Edits to a minibinder against a Paenibacillus NUDIX hydrolase

Target sequence: MIWIRQGKGLGSMKILKEIYERELQLSQKDNSHRRHGSRYWLCRDSRAVIRNHEGKTAIIHRKQDDCYTLPGGGILEGEDAISALKRGIMEELGSQIQLVGELGLIIEYRDEQELMHFCYGFAVQTKNTAEMQRAGLLSHKDNTEHDRLLWLNPQEAITTMAEHQPSSYTGKFVQLRDSTFLRRCLQV

Starting binder sequence: MSVRIEIFDLPGVGLVRVRVNIFDDPDNPRNTLIVVEPEDPRKELTLDEYHALARRAVLEYLA

The two are predicted to dock like this:
């Protein structure tokens, strides 16, 4: 048996929240049911509360899951969370970013999907003003899924995400997760 | 692929020996599977207990 003992990548990031199906009213029955064994596919993701030079923050409406999300990207094998974040934000927003701080780790237990999701949250600031140019292109390229980038004042972003009620299983998890990151970062 | 036996002290259950298997698919590196099961085949745990076990296992694996 070999565990990696020298991992200091993101192992120090504190757990900000754990999200369960019952918290989202997705579980209909008694979760005290006993069974022998359980299994989870592990998914790791990086998300950012990003601020531009106008003090606005970006959220993205994902049509497929009918939810608002933060920009970011899935963490590839051998890739650290910050590299995944930079790659994902460049792809989605066309923006270079500077790390401001860590928001924490949110863990989701998507039991219906046998999925355990580790999402690393960061506060970042843009290094340029390209957000408008690339955001338009990303929105138009998702023709079958009408994703839409929004740059909003902090309170507007929090309100928009918190008041929207996603209709999908995945959307409910994602919106609670990302609104938690938003509040953690932007509420003063 | 990693396989280890863990002993956990779970509130209300006591000490449980569990086998934790972590499988990394060499053909698809984004597909890591965590399997947690008690070593005793008669032992059954709740979903909440499996959440706690899986979380500990993954955090240690990533550390």
């Amino acid at each position: 048996m070999i565990w990696i003992r020298q991992g200091k990548g993101l192992g120090s990031m504190k757990i900000l929240k754990e999200i369960y199906e019952r918290e989202l009213q997705l579980s209909q029955k008694d979760n005290s049911h006993r069974r022998h064994g359980s299994r989870y596919w592990l998914c790791r993701d990086s998300r950012a509360v990003i601020r531009n030079h106008e003090g606005k923050t970006a959220i993205i409406h994902r049509k497929q899951d009918d939810c608002y999300t933060l920009p970011g990207g899935g963490i590839l094998e051998g890739e650290d969370a910050i590299s995944a974040l930079k790659r994902g934000i460049m792809e989605e927003l066309g923006s270079q970013i500077q790390l401001v701080g860590e928001l924490g780790l949110i863990i989701e237990y998507r039991d219906e999907q046998e999925l355990m999701h580790f999402c690393y949250g960061f506060a970042v600031q843009t290094k340029n003003t390209a957000e408008m140019q690339r955001a338009g292109l990303l929105s138009h390229k998702d023709n079958t899924e009408h994703d839409r980038l929004l740059w909003l004042n902090p309170q507007e972003a929090i309100t928009t995400m918190a008041e929207h009620q996603p209709s999908s299983y995945t959307g409910k998890f994602v919106q609670l997760r990302d609104s938690t990151f938003l509040r953690r970062c932007l509420q003063v | 692929m990693s396989v280890r036996i863990e002993i956990f002290d779970l509130p209300g259950v006591g000490l449980v020996r569990v086998r934790v298997n972590i499988f990394d698919d060499p053909d698809n590196p984004r597909n890591t599977l965590i399997v947690v099961e008690p070593e005793d085949p008669r032992k059954e745990l709740t979903l909440d207990e499996y959440h706690a076990l899986a979380r500990r296992a993954v955090l240690e694996y990533l550390a």

The site on this NUDIX hydrolase centred on a strand running through the target's Ser38, Tyr40 and Leu42, which paired backbone to backbone with the third strand of the 63-residue binder. The binder's helix lay across the target's Tyr40, Leu42, Met116 and Phe118, and one of its loops met the target's Arg34, Arg35 and His36. All structures and outcomes here were computed, and no affinity was measured. Each trial was compared with the working design, meaning the best one up to that point.

In the first trial, V58Q+A63G was expected to weaken binding greatly, and it was dropped. The binder's Val58 had rested against the target's Leu42, Met116 and Phe118, while Ala63 only grazed the target. The variant could not be placed reliably, so its contacts were unknown. A polar glutamine on that hydrophobic patch was the likelier cause, though the glycine was not tested separately.

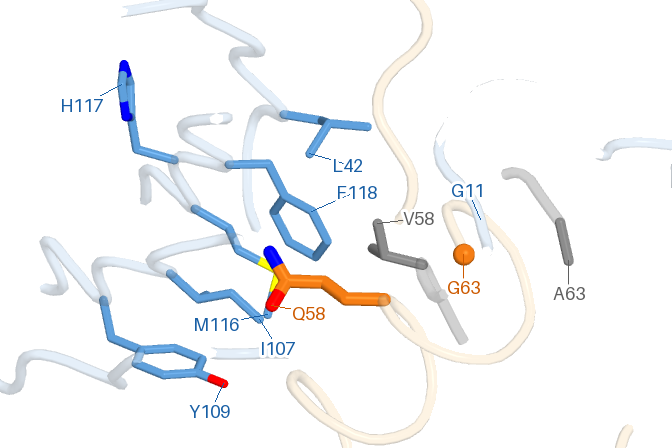
V58Q+A63G laid onto the earlier pose near the target's Leu42, Met116 and Phe118, with old side chains gray, new ones orange and target residues blue. Each close-up shows one of several predicted models, with close polar atoms joined by dashes; only those that persist from model to model count as bonds in the text.

The binder with I22N was predicted to bind more avidly than the working design, and took its place. Ile22, on the binder's second strand, had touched the target's Trp3, whereas asparagine hydrogen-bonded to the target's Glu77. The pose also shifted: the binder's Val3 replaced its Thr32 as backbone partner of the target's Leu42, and its Met1 settled against the target's Trp41 and Leu115. An amide suits a carboxylate neighbour, but the gain may have owed as much to the new strand pairing.

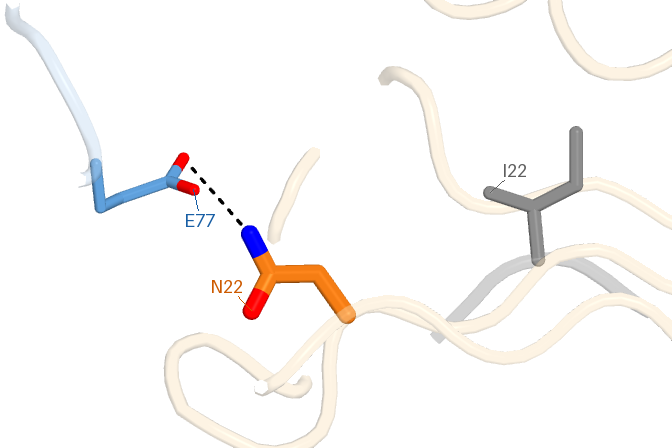
I22N beside the target's Glu77, with the old binder laid onto the new pose.

E37N+L62F disfavored binding in the prediction and was not kept. The binder's loop position 37 had no lasting contact before or after. Late in the helix, Leu62 had lain against the target's Arg44 and Phe118; phenylalanine kept Arg44 but traded Phe118 for Leu42, and the binder's Ile5 lost the target's Tyr40 and Leu42. The larger ring may have crowded the patch, though neither edit was isolated.

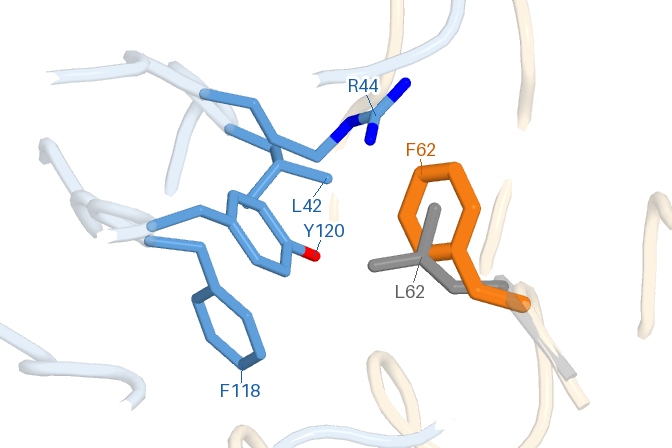
L62F among the target's Leu42, Arg44, Phe118 and Tyr120.

After E60Y+Y61L, the modelled binder held on far more loosely than the working design, so the pair was discarded. Neither helix position touched the target consistently in either form. Elsewhere, the binder's Arg4 lost its salt bridge to the target's Glu114, and its Ile5 left the target's Tyr40. An indirect effect on the binder's own packing was possible, but the contacts did not explain so large a drop.

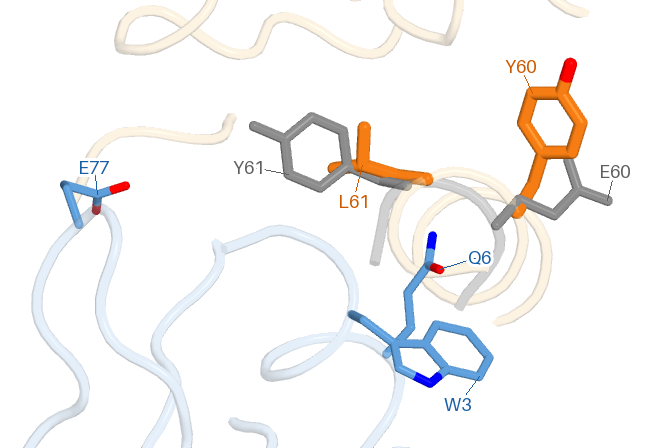
E60Y+Y61L with the target's Trp3, Gln6 and Glu77.

The bottom line on E44D+Y50F was predicted binding about unchanged, and the working design stayed. In the binder's loop, Glu44 had only brushed the target's Arg35, while aspartate formed a salt bridge with Arg34. In the helix, Phe50 covered the target's Arg35, Gly37 and Ser38 just as tyrosine had, suggesting that the hydroxyl mattered little in this pose.

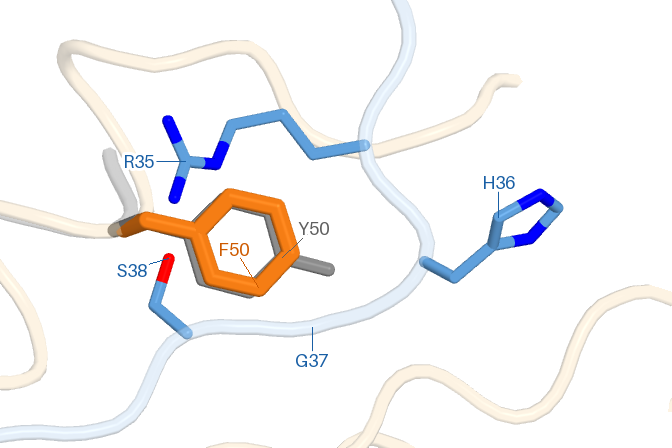
Y50F against the target's Arg35, His36, Gly37 and Ser38.

K43G+Y50I was expected to improve binding, and it became the working design. The binder's Ile50 kept the target's Arg35 and Ser38 but exchanged Gly37 for Tyr40. Lys43 had made no lasting contact, and glycine hardly reached the target's Arg35, yet the binder's neighbouring Glu44 and Leu45 gained backbone hydrogen bonds to the target's Arg34 and Arg35. The binder's Asp9 also bonded to the target's His36, although its Asp48 lost a salt bridge to the target's Arg22. A compact side chain at 50 and a flexible, uncharged residue at 43 may have let the loop settle against this arginine-rich stretch. Their shares could not be separated.

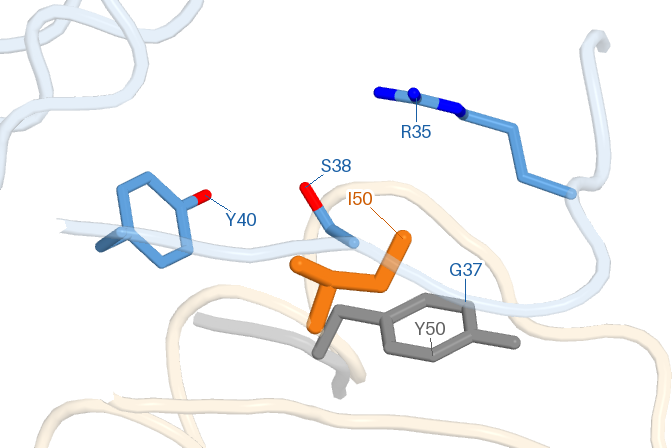
Y50I next to the target's Arg35, Gly37, Ser38 and Tyr40.

With I34V+L59M, the binder was predicted to bind about as avidly as the working design, which was retained. Valine on the binder's third strand picked up the target's Trp3, where isoleucine had no regular partner. Met59 in the helix met the target's Phe118 as leucine had, one flexible hydrophobic side chain apparently standing in for another.

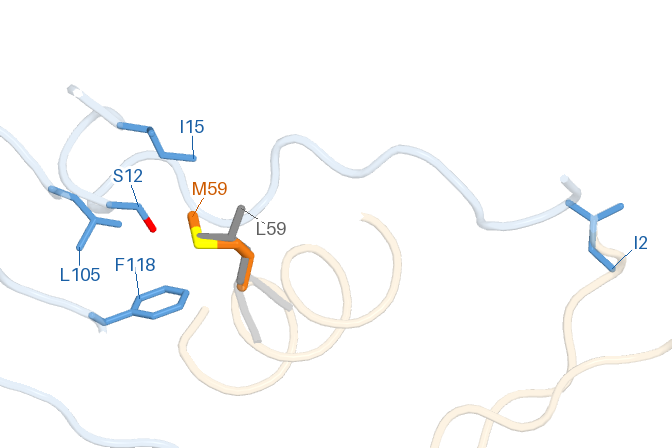
L59M near the target's Ile2, Ile15 and Phe118.

I34V+R42D had an unfavorable influence on computed binding and was set aside. Neither binder position, 34 in the strand or 42 in a loop, held a target contact before or after. The binder's Thr46, Leu47 and Asp48 all lost the target's Asn31. Reversing the charge at 42 might have unsettled the loop leading into the helix, but no direct contact showed why.

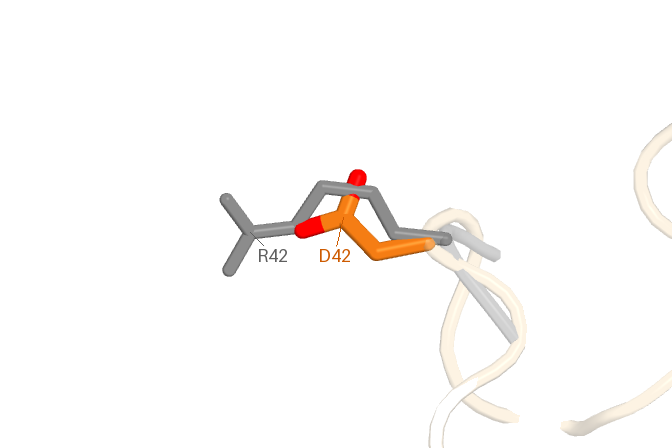
R42D, with no target residue close enough to be drawn.

After I7Y+A54M, the binder's predicted hold was much looser than the working design's, and both edits were left behind. Tyr7, on the binder's first strand, kept the backbone pairing with the target's Ser38 and added packing on it and His36. Met54 in the helix faced the target's Tyr40 and Met116, as alanine had. However, the binder's Met1 lost the target's Leu115, and its Ser2 lost the target's Glu77. Both new side chains were bulkier, and either could have wedged the surfaces out of alignment.

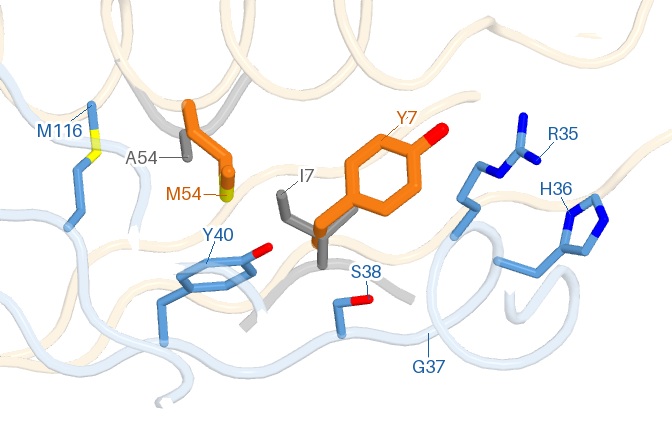
I7Y+A54M near the target's His36, Ser38, Tyr40 and Met116.

For M1W+E44K, the modelled bottom line was binding essentially unaffected, so neither was adopted. Tryptophan at the binder's N-terminus kept the target's Trp41 and Leu115 and added Cys43. Lys44 preserved the backbone hydrogen bond to the target's Arg34 despite its reversed charge, suggesting that charge was not decisive there. The Asn31 contacts lost with I34V+R42D went here too, making them a weak explanation for that earlier drop.

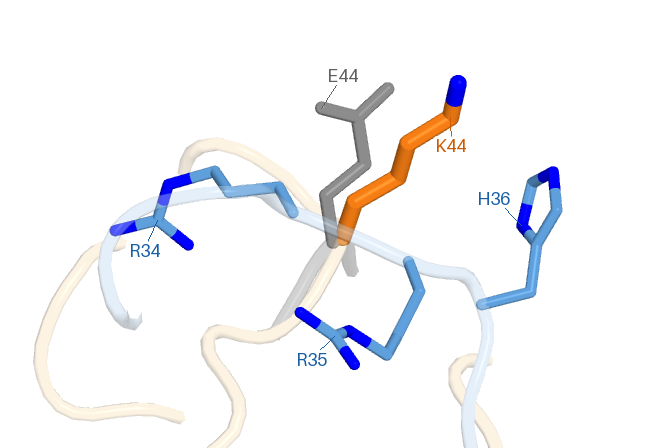
E44K beside the target's Arg34, Arg35 and His36.

E37R was expected to leave binding much as it was, and was not carried forward. Neither glutamate nor arginine at this binder loop position engaged the target steadily. Its indifference to charge hinted that L62F had been the costlier half of E37N+L62F, though asparagine itself was never tried alone.

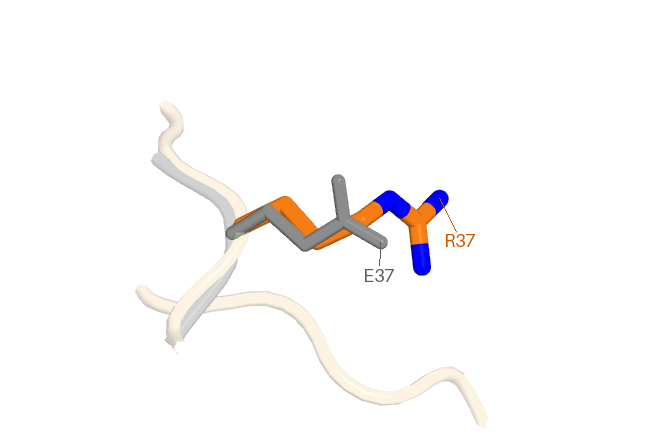
E37R, with no target residue near enough to show.

The binder with L59M alone was predicted to bind with about the same avidity as the working design, which stood. Methionine again took over leucine's contact with the target's Phe118, and nothing else changed. Either nonpolar chain seemed adequate against that ring.

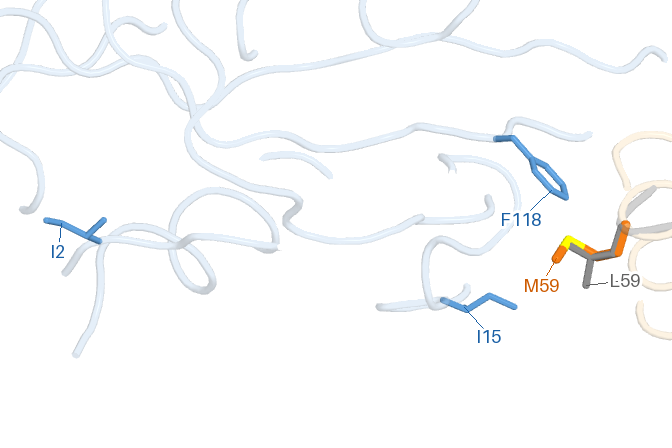
L59M with the target's Ile2, Ile15 and Phe118.

E6K+E44D had a roughly neutral influence on predicted binding and was not kept. Lys6, on the binder's first strand, gave up glutamate's faint contact with the target's Ser38 and Arg39. Asp44 exchanged the backbone bond to the target's Arg34 for a salt bridge. The pose shifted, with the binder's Thr32 again pairing with the target's Leu42 and its Arg30 replacing Met1 on the target's Trp41 and Leu115. The target's strand thus seemed to accept more than one arrangement.

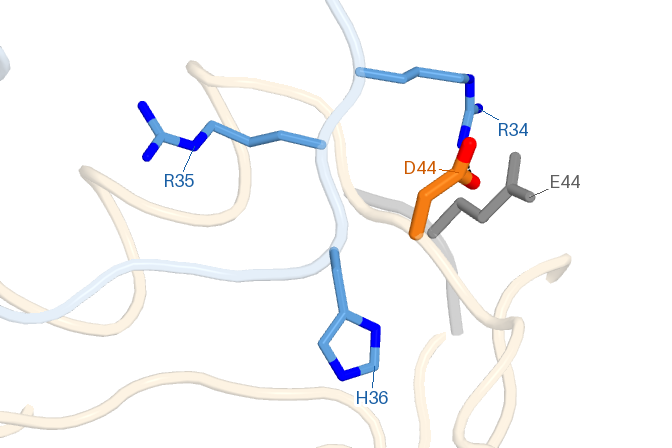
E44D alongside the target's Arg34, Arg35 and His36.

After I34V alone, the modelled binder held on about as tightly as the working design, which remained in place. Neither isoleucine nor the smaller valine had a stable target contact. This pointed to R42D as the likely source of the loss with I34V+R42D.

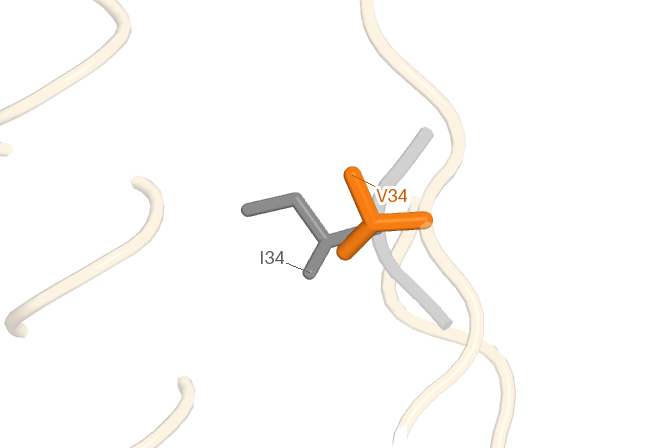
I34V, with no target residue within drawing range.

The bottom line on E44Y was no real change in expected binding, and it was passed over. Tyrosine lay against the target's Arg34 and His36, as glutamate had, but lacked the backbone bond to Arg34. Ring packing may have compensated, or that bond was worth little.

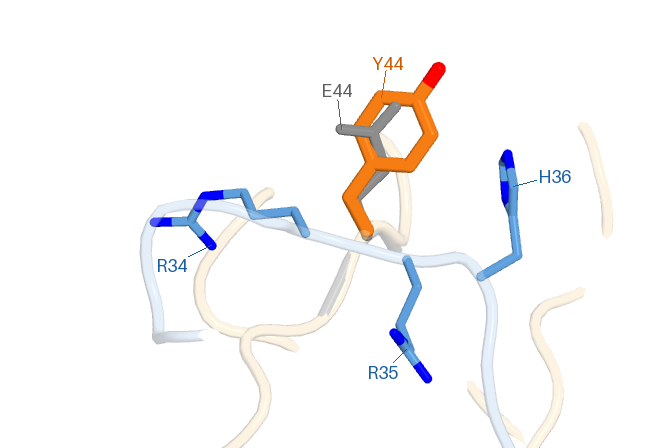
E44Y near the target's Arg34, Arg35 and His36.

R4L was expected to leave binding about level, and the binder kept its arginine. On the first strand, Arg4 had formed a salt bridge with the target's Glu114 and touched Tyr40 and Trp41, but it also sat against the like-charged Arg39. Leucine retained packing on Arg39 and Trp41 only. Losing an attraction and a repulsion together may have evened out.

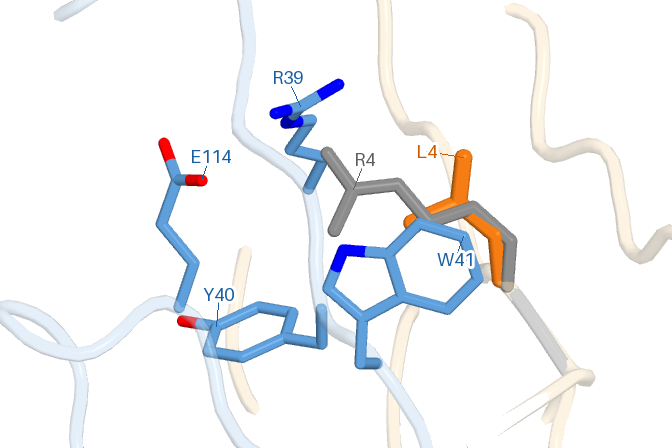
R4L among the target's Arg39, Tyr40, Trp41 and Glu114.

The binder with E44F+L45T was predicted to match the working design in avidity and did not replace it. Phe44 lay against the target's His33 and Arg34, without glutamate's backbone bond. Thr45 kept leucine's pairing with the target's Arg35, a main-chain interaction that does not call for a particular side chain.

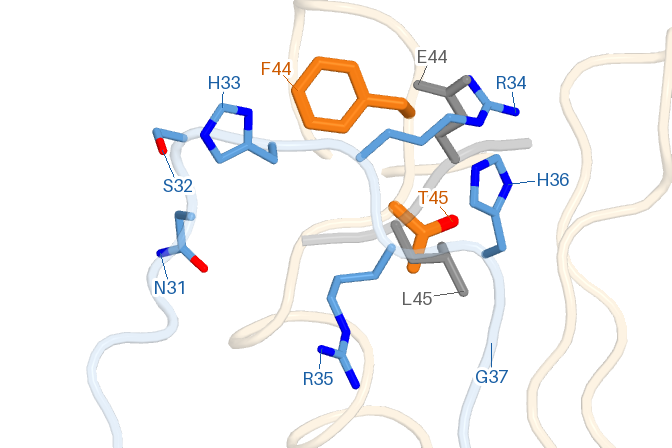
E44F+L45T along the target's Asn31 to Gly37.

F8L had little influence on computed binding and was not adopted. On the binder's first strand, Phe8 had only skimmed the target's His36 and Gly37, and leucine skimmed His36 alone. The ring evidently offered the interface little.

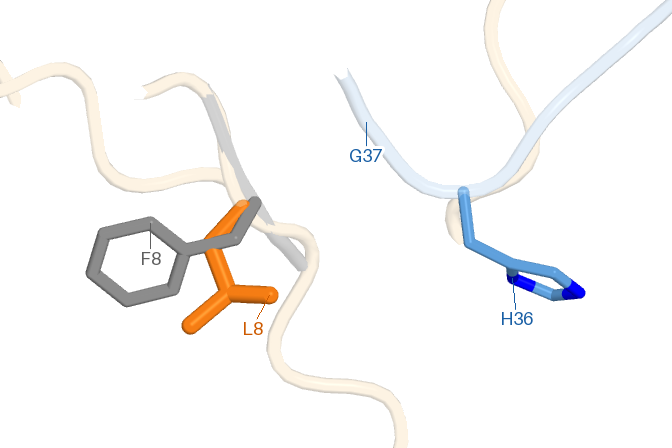
F8L near the target's His36 and Gly37.

The best design overall carried I22N+K43G+Y50I. It was predicted to bind far better than the starting binder, with a confidently modelled interface.

Final binder sequence: MSVRIEIFDLPGVGLVRVRVNNFDDPDNPRNTLIVVEPEDPRGELTLDEIHALARRAVLEYLA

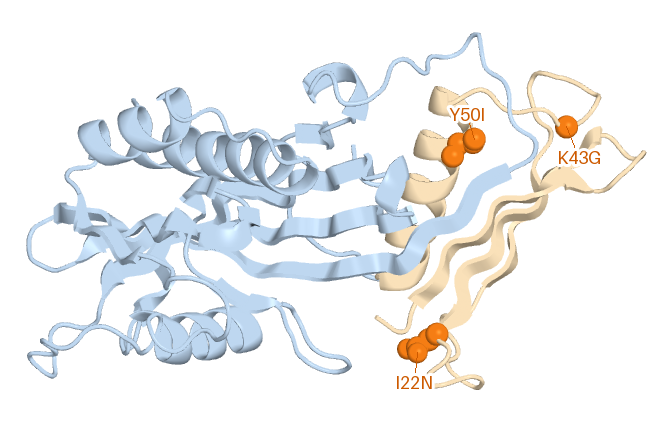
The final complex, with the target pale blue, the binder pale orange and side chains that differ from the start as orange spheres.

The predictions favored a binder that paired a strand with the target's His36, Ser38, Tyr40 and Leu42, here through Asp9, Ile7, Ile5 and Val3, and laid a helix over the adjoining hydrophobic patch. That helix presented a small Ala54 to the target's Tyr40 and Met116, and aliphatic Val58, Leu62 and leucine or methionine at 59 around the target's Phe118. Its His51 and Arg55 supplied polar partners for the target's Asp111 and Glu18, though neither was varied. The predictions also favored asparagine at binder position 22, facing the target's Glu77, and Gly43 together with Ile50 near the target's Arg35. Binder position 44 accepted acidic, basic and aromatic side chains alike.

The changes to avoid, each seen only within a pair, were a polar residue at binder position 58, extra bulk at 7, 54 or 62, and aspartate at 42. The combined replacement of Glu60 and Tyr61 was also strongly disfavored, even though neither held a steady contact with the target.